# Side-chain replacements in a minibinder for glutamyl-tRNA amidotransferase

The target was glutamyl-tRNA amidotransferase from Alphaproteobacteria.

Target sequence: MKEKINKDLKDSMLNANKTMTMTLRLVMAAIKDREIIERGKKIDNPLDDSSIIEVLSKMVKQRVESAEIYKANGRVELAEKENEEIDIIRNYMPKQLSEEETVDAITQSIQSTNSSDIKDMGKIMSELKSNYSGQIDFSLAGKLVKEMLTEQKI

Starting binder sequence: GRKEIIQRLLDLQADFRHTRMNHKYFIYTNLARTDEGKAAAAEFKSVRRQLGDHMRANGLDRLLPILN

Predicted structure:
């Protein structure tokens, strides 16, 4: 995975794709930061793909939150930039579930855990993480689980 | 107002994270001394200064260690 990201970064530089280049530089730097943290084991031990996906998921979550803040402040251009970076990063992640597929997954988890109220949210979220790691926006999922376990108050 | 202080803080924090990682990229690839690497460093330092100034001006000094 890291090698493909690096190859695509070099290709984006050759094609003068500035947004791709900048985004993939941030990805490579974030991966390296994680490698340094884990370096206490071996310098030449690259991250496995699972760890890289965690780095990417954190980057996406941060950008989703930033885009919401920019939109709320009338900074639509900055929100669009964040969304563009999100789309680039997601190309390296497992296919994301749609909102409809996420609702279906939550419904299944509520049933399989025999959940009935908000105190069960941790159990539901743990099962979703086990079954759909890297495929669900867990901020959205958390919001939907909360709504589905309550009286649907606005 | 307090809402505008918080919104500006969050905007600057997003810029800080972004420019810090771009600067790190040039360090990690040994490109820090190129024109582009120097521009990345200058942008990071400018955003770090702006964020620090915003924190000090608004009594948020406890957050200053984030800048390190």
């Amino acid at each position: 995975m890291k090698e493909k990201i690096n190859k695509d970064l070099k290709d984006s530089m050759l094609n003068a794709n500035k947004t791709m280049t900048m985004t993939l530089r941030l990805v490579m730097a974030a991966i390296k930061d994680r490698e340094i943290i884990e370096r206490g084991k071996k310098i030449d031990n690259p991250l496995d793909d699972s760890s890289i996906i965690e780095v990417l998921s954190k980057m996406v979550k941060q950008r989703v939150e930033s885009a919401e803040i920019y939109k709320a402040n009338g900074r639509v251009e900055l929100a669009e930039k964040e969304n563009e970076e999100i789309d680039i990063i997601r190309n390296y992640m497992p296919k994301q579930l749609s909102e409809e597929e996420t609702v279906d997954a939550i419904t299944q988890s509520i049933q399989s855990t025999n959940s009935s109220d908000i105190k069960d949210m941790g159990k539901i979220m743990s099962e979703l993480k086990s079954n759909y790691s890297g495929q669900i926006d867990f901020s959205l999922a958390g919001k939907l689980v909360k709504e589905m376990l309550t009286e649907q108050k606005i | 107002g307090r809402k505008e202080i918080i919104q500006r803080l969050l905007d600057l924090q997003a810029d800080f994270r972004h420019t810090r990682m771009n600067h790190k990229y040039f360090i990690y690839t040994n490109l820090a001394r190129t024109d582009e690497g120097k521009a990345a460093a200058a942008e990071f330092k400018s955003v770090r200064r702006q964020l620090g100034d915003h924190m000090r001006a608004n009594g948020l000094d406890r957050l200053l260690p984030i800048l390190n």

All structures and outcomes here were predicted by computation, and none was measured in an experiment.

## Design 1: L10I+Y28N

L10I+Y28N, both in the binder's first helix, made the modelled interaction weaker than in the starting design. Binder L10 had rested against target I69, while Y28 had lain across target A29, K32, D33 and I36 and hydrogen-bonded to D33. The variant could not be placed reliably. Asparagine probably covered too little of that surface, although the change at position 10 may also have mattered. The starting sequence remained the working design.

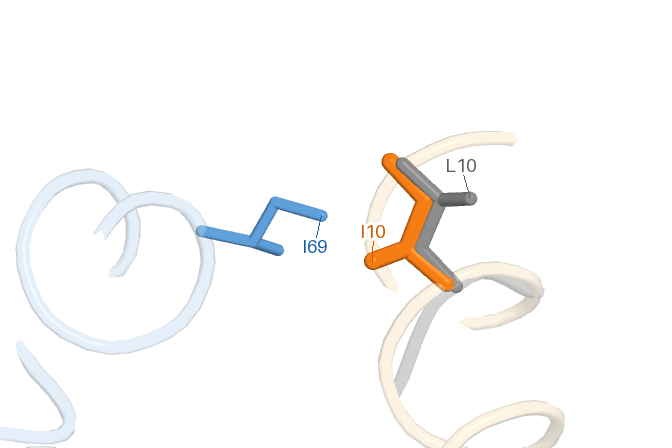
L10I overlaid on the earlier pose beside target I69, with the old side chain gray, the new one orange and the target blue. Here and below, any dashes link polar atoms that lie close in one sampled model; the text follows the consensus of the predictions, so the two can differ.

## Design 2: Q13E+T29S

With Q13E+T29S, the modelled interaction got stronger. Neither first-helix position had made a consistent contact before. Binder E13 now hydrogen-bonded to target Y70, whose hydroxyl is a natural partner for a carboxylate, while S29 stayed unengaged. The bond was a possible explanation, but neither replacement was tested separately. Both entered the working design.

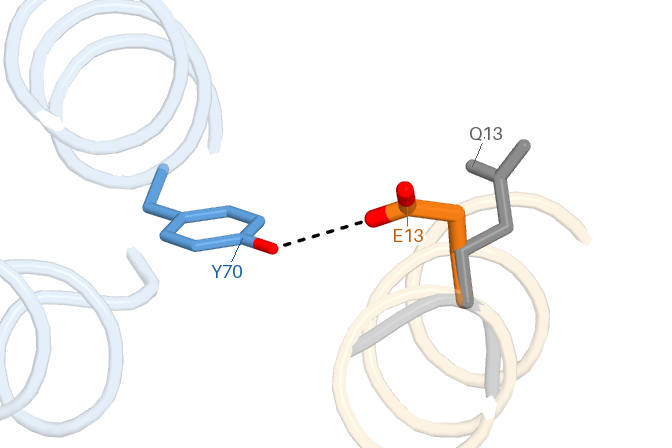
Q13E beside target Y70, with the old binder overlaid on the new pose.

## Design 3: F26I+E36I

The modelled interaction weakened with F26I+E36I. Target R25 had been held by the ring of binder F26 and by a salt bridge from E36 on the binder's second helix. Neither isoleucine kept a lasting contact, plausibly because isoleucine offers arginine neither a flat face nor a negative charge. The pair was dropped.

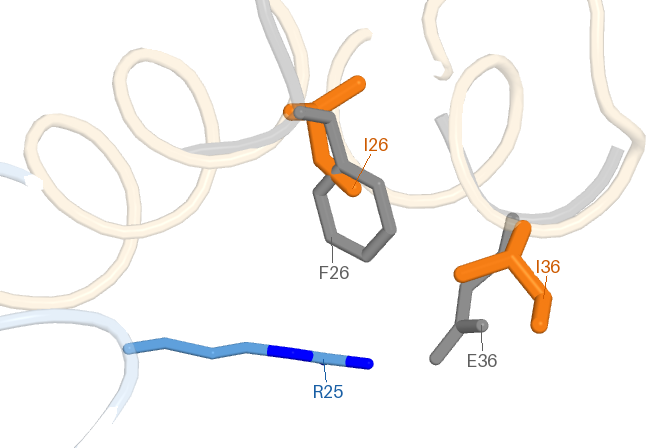
F26I+E36I beside target R25.

## Design 4: E36R

E36R left the modelled interaction much weaker and was discarded. The replacement turned the binder's salt-bridge partner for target R25 into another positive charge, and no dependable binding arrangement emerged. Repulsion probably added to the cost of losing the bridge.

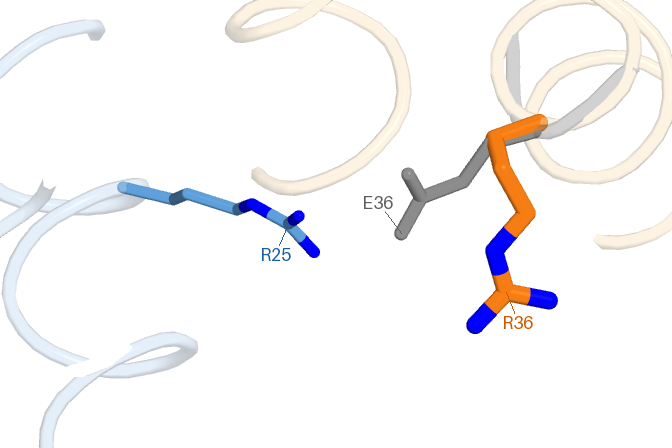
E36R overlaid on the earlier pose beside target R25.

## Design 5: L10G+K24H

L10G+K24H weakened the modelled interaction sharply. In the working design, L10 sat against target Y70 and N73, and K24 formed a salt bridge with target D33. The variant's position was uncertain. Glycine removes the side chain and can loosen a helix, while histidine is shorter than lysine and mostly neutral, so either could have been responsible. Neither was kept.

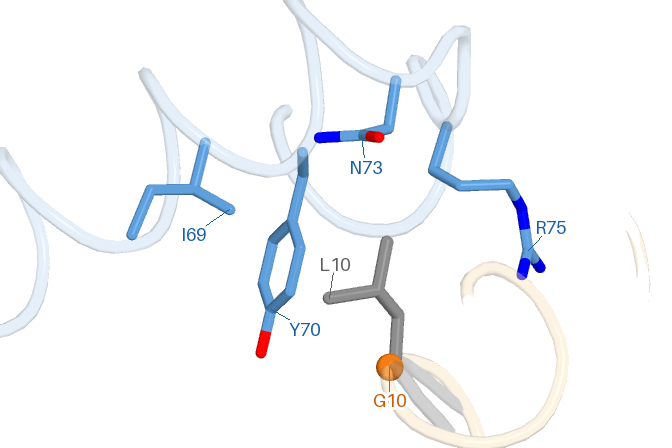
L10G overlaid on the earlier pose near target I69, Y70, N73 and R75.

## Design 6: Y25E

After Y25E, the modelled interaction was far weaker, so tyrosine stayed. This first-helix residue had nestled against target L9, R25 and M28, and without it the prediction gave no trustworthy complex. Although glutamate could in principle pair with the arginine, the result suggested that this patch needed a broad nonpolar surface more than a charge.

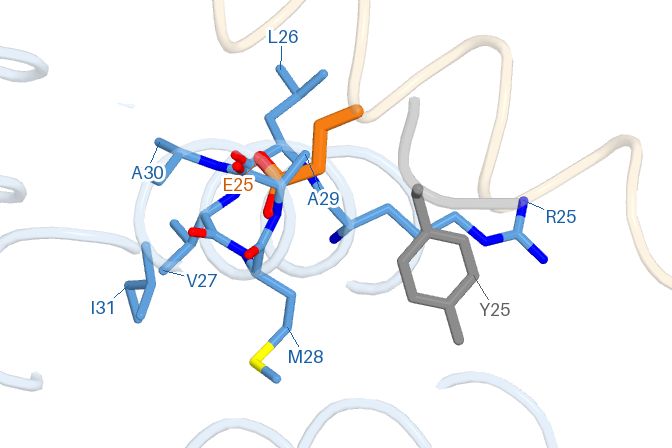
Y25E overlaid on the earlier pose along target residues R25 to I31.

## Design 7: M21F

M21F produced a much weaker modelled interaction and was set aside. Binder M21, on the first helix, had fitted against target L26, A29 and A30. The variant found no reliable fit. Phenylalanine is also hydrophobic, but its rigid ring may have been too wide for a spot where small alanines let the helices approach closely.

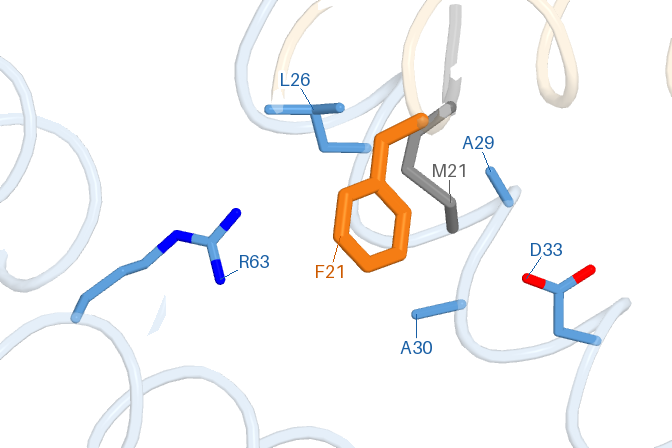
M21F among target L26, A29, A30, D33 and R63.

## Design 8: A14D+K24A

The modelled interaction became much weaker with A14D+K24A, and the working design stood. Binder A14 had only grazed target Y70 and L78, and K24 had paired with target D33. The new contacts could not be established. Alanine cannot form that salt bridge, and aspartate may have been unwelcome near the target's nonpolar L78 and acidic E82, but the effects were not separated.

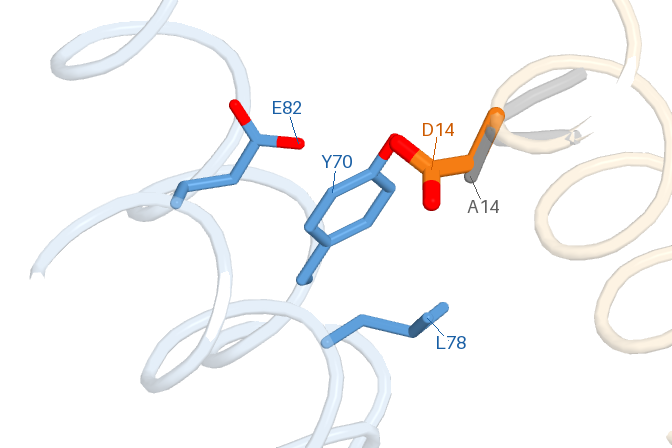
A14D overlaid on the earlier pose near target Y70, L78 and E82.

## Design 9: D11Y

D11Y greatly weakened the modelled interaction. Binder D11, early in the first helix, had formed a salt bridge with target R75, and the tyrosine variant lacked a well-defined position on the target. A bulky neutral ring apparently could not substitute for the charge pair, and aspartate was retained.

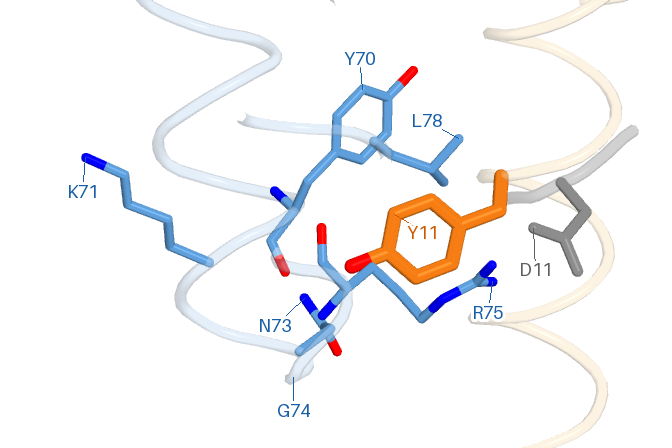
D11Y overlaid on the earlier pose near target Y70, N73, R75 and L78.

## Design 10: M21K

With M21K, the modelled interaction got far weaker, and the replacement was rejected. Methionine's fit against target L26, A29 and A30 gave way to an uncertain arrangement. Lysine is similarly long and flexible, so the likely problem was bringing a charge onto this nonpolar patch.

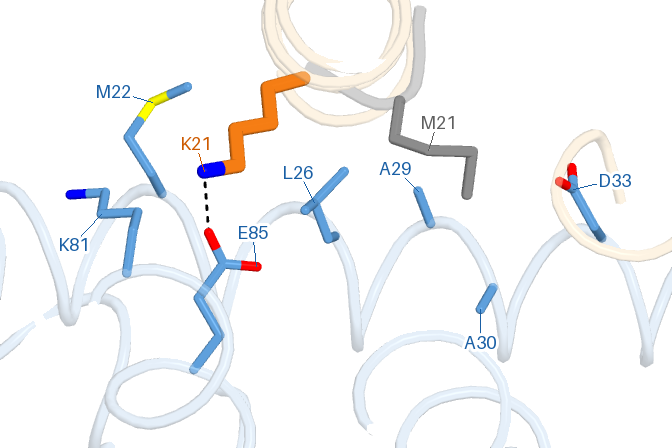
M21K with nearby target residues, including L26, A29, A30 and D33.

## Design 11: F26E

F26E made the modelled interaction much weaker. The binder's ring had leaned on target R25, and the glutamate variant could not be positioned with any certainty. As at binder position 25, an opposite charge near this arginine did not make up for an aromatic side chain, which suggested that surface contact mattered here. F26 was kept.

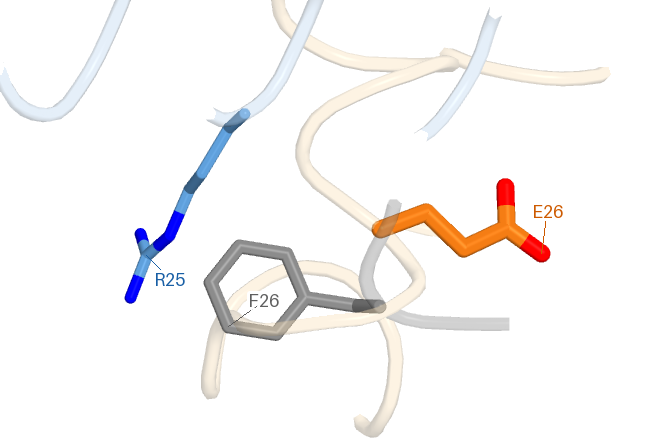
F26E beside target R25.

## Design 12: M21I

M21I gave a weaker modelled interaction and was not adopted. Isoleucine still touched target L26 but no longer reached A29 or A30, and binder Y25 lost its contact with target M28. The shorter, branched side chain seemed to have suitable chemistry but too little reach.

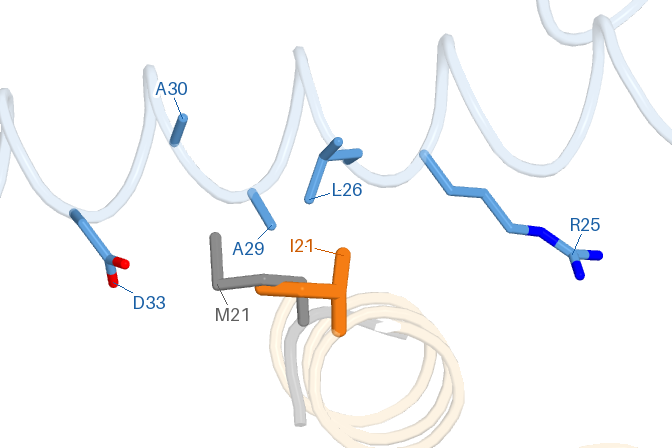
M21I among target R25, L26, A29, A30 and D33.

## Design 13: Q7M

Q7M left the modelled interaction essentially unchanged. Near the start of the first helix, binder Q7 had lain against target R75 and made a backbone hydrogen bond with it. Methionine gave up that bond but touched target Y70, N73 and R75, while binder K24 gained packing against target D33. The gains and the loss may have cancelled, and the working design kept Q7.

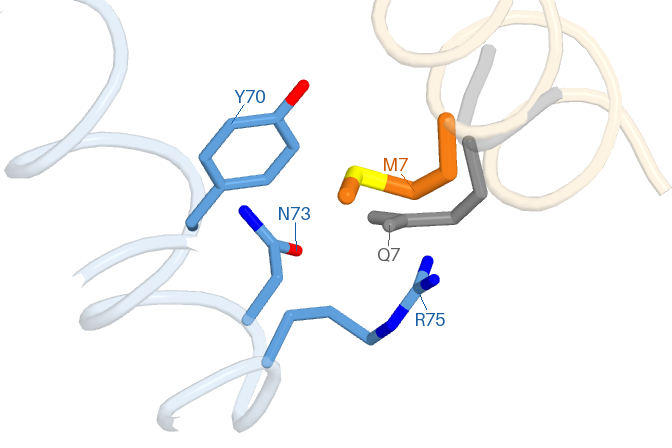
Q7M near target Y70, N73 and R75, with the old binder overlaid on the new pose.

## Design 14: M21N

The modelled interaction was much weaker with M21N, so methionine again stayed. No credible placement was found for the variant. Asparagine is short and polar, and it probably could neither span target L26, A29 and A30 nor satisfy its amide against their nonpolar side chains.

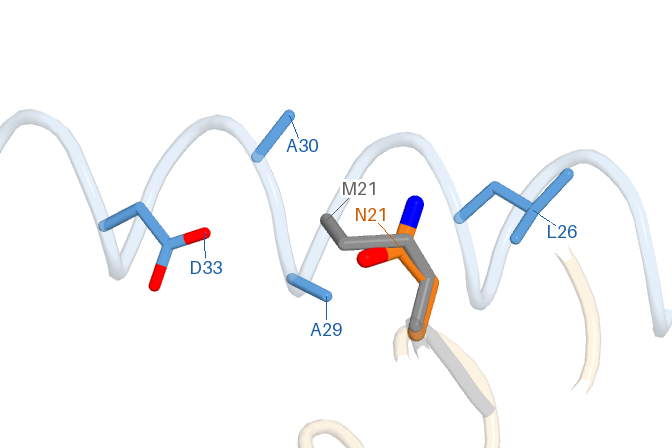
M21N among target L26, A29, A30 and D33.

## Design 15: E13M

E13M strengthened the modelled interaction and joined the working design. The hydrogen bond to target Y70 disappeared, and methionine made no persistent contact of its own, although binder L10 regained contact with target I69. The contacts did not fully explain the gain, which may have come from a small shift in how the helix sat. The bond seen in design 2 was evidently dispensable.

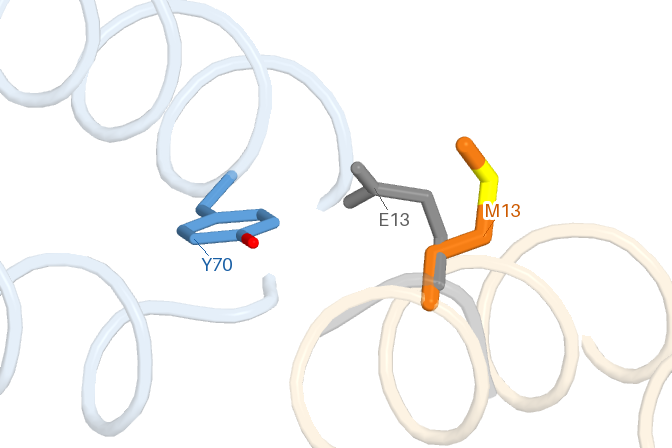
E13M beside target Y70.

## Design 16: R17L+Y28D

R17L+Y28D resulted in a far weaker modelled interaction and was dropped. Binder R17 had formed a salt bridge with target E82, despite lying near the positive target R63, and Y28 had covered target A29, K32, D33 and I36. The variant's contacts were unresolved. Losing the bridge, losing the ring and its hydrogen bond, or placing an acid beside target D33 could each have contributed.

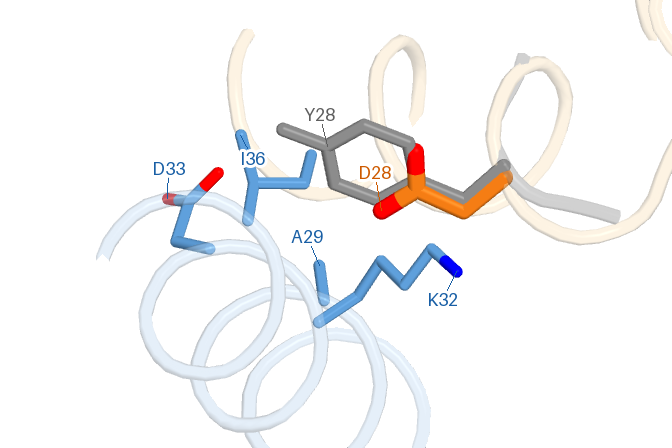
Y28D overlaid on the earlier pose near target A29, K32, D33 and I36.

## Design 17: L10V+F26Y

With L10V+F26Y, the modelled interaction weakened greatly. Valine kept leucine's contacts with target I69 and Y70 but missed N73, and tyrosine only brushed target R25. Binder Q7 also lost its hydrogen bond to the backbone of target N73, and binder E36 lost its salt bridge to target R25. These chemically modest replacements seemed to disturb both ends of the interface, though their shares were unknown. Neither was carried forward.

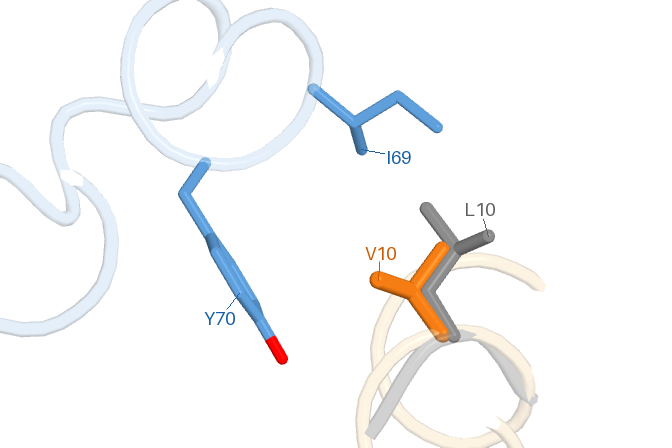
L10V near target I69 and Y70, with the old binder overlaid on the new pose.

## Design 18: M21H+F26L

M21H+F26L made the modelled interaction far weaker, leaving the working design as it was. Histidine touched target L26 but not A29 or A30, and leucine made only glancing contact with target R25. Binder R17 gained a salt bridge to target E85, while binder H18 stopped packing against that residue. The new bridge apparently could not offset the combined loss of close contact.

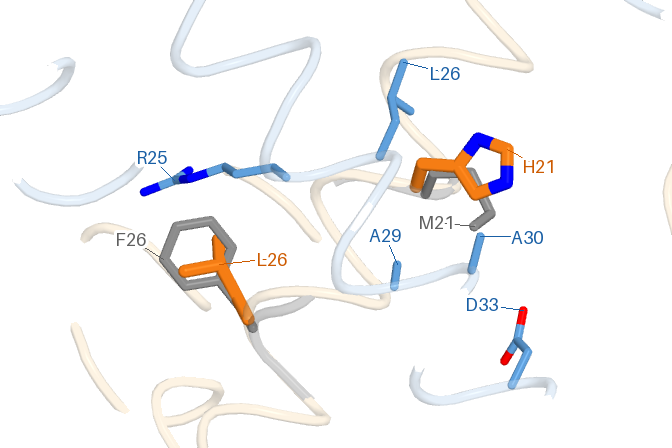
M21H+F26L among target R25, L26, A29, A30 and D33.

## Design 19: A14Y

After A14Y, the modelled interaction was stronger, and the replacement was kept. Where alanine had scarcely reached target Y70 and L78, tyrosine lay against target Y70, L78, K81 and E82 and hydrogen-bonded to E85. Its ring probably filled unused space beside the binder's first helix, with the hydroxyl suiting the acidic edge of the site.

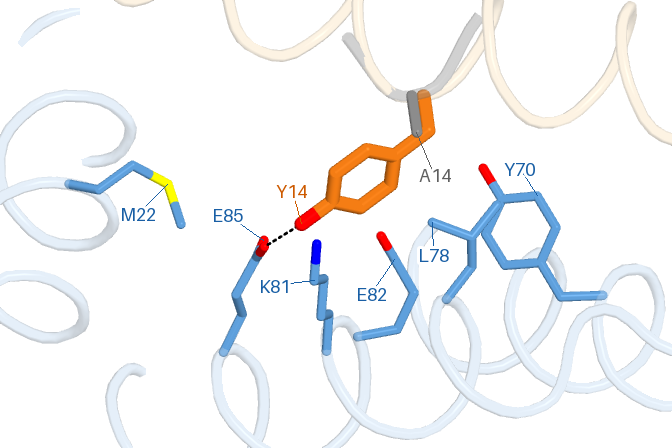
A14Y among target M22, Y70, L78, K81, E82 and E85.

## The final design and the target's preferences

Design 19 was the best overall. It differed from the start by Q13M+A14Y+T29S, and its modelled interaction was much stronger than that of the starting design.

Final binder sequence: GRKEIIQRLLDLMYDFRHTRMNHKYFIYSNLARTDEGKAAAAEFKSVRRQLGDHMRANGLDRLLPILN

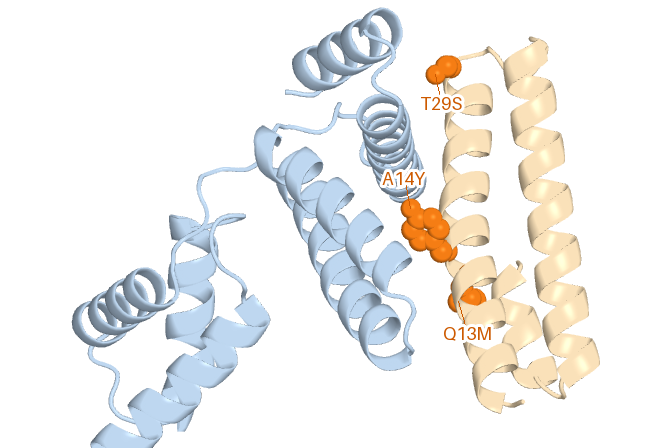
The final complex, with the target pale blue, the binder pale orange and the side chains that differ from the start as orange spheres.

The predictions favored a first helix that presented well-fitted nonpolar and aromatic side chains. Binder position 21 did best with the long, unbranched methionine reaching target L26, A29 and A30. Isoleucine weakened the modelled interaction there, and phenylalanine, lysine and asparagine weakened it greatly. Single replacements also supported Y14 against the target surface around Y70 and L78, Y25 against target L9, R25 and M28, and F26 against target R25. Binder L10 and Y28 appeared worth preserving too, though they were only changed in pairs.

Around this core, the predictions favored complementary charges, most clearly binder D11 with target R75 and binder E36 with target R25. Support for binder K24 with target D33, and binder R17 with target E82, came only from paired replacements. Binder H18 hydrogen-bonded to target E85 but was never varied. Binder position 7 accepted glutamine or methionine, and position 13 preferred methionine to glutamate without holding a direct contact.

The changes to avoid, by these predictions, were putting charge into the nonpolar core, trading aromatic rings for acids and breaking established salt bridges. The clearest structural gain came from enlarging a small residue that already faced the target into one that could both cover the surface and form a hydrogen bond.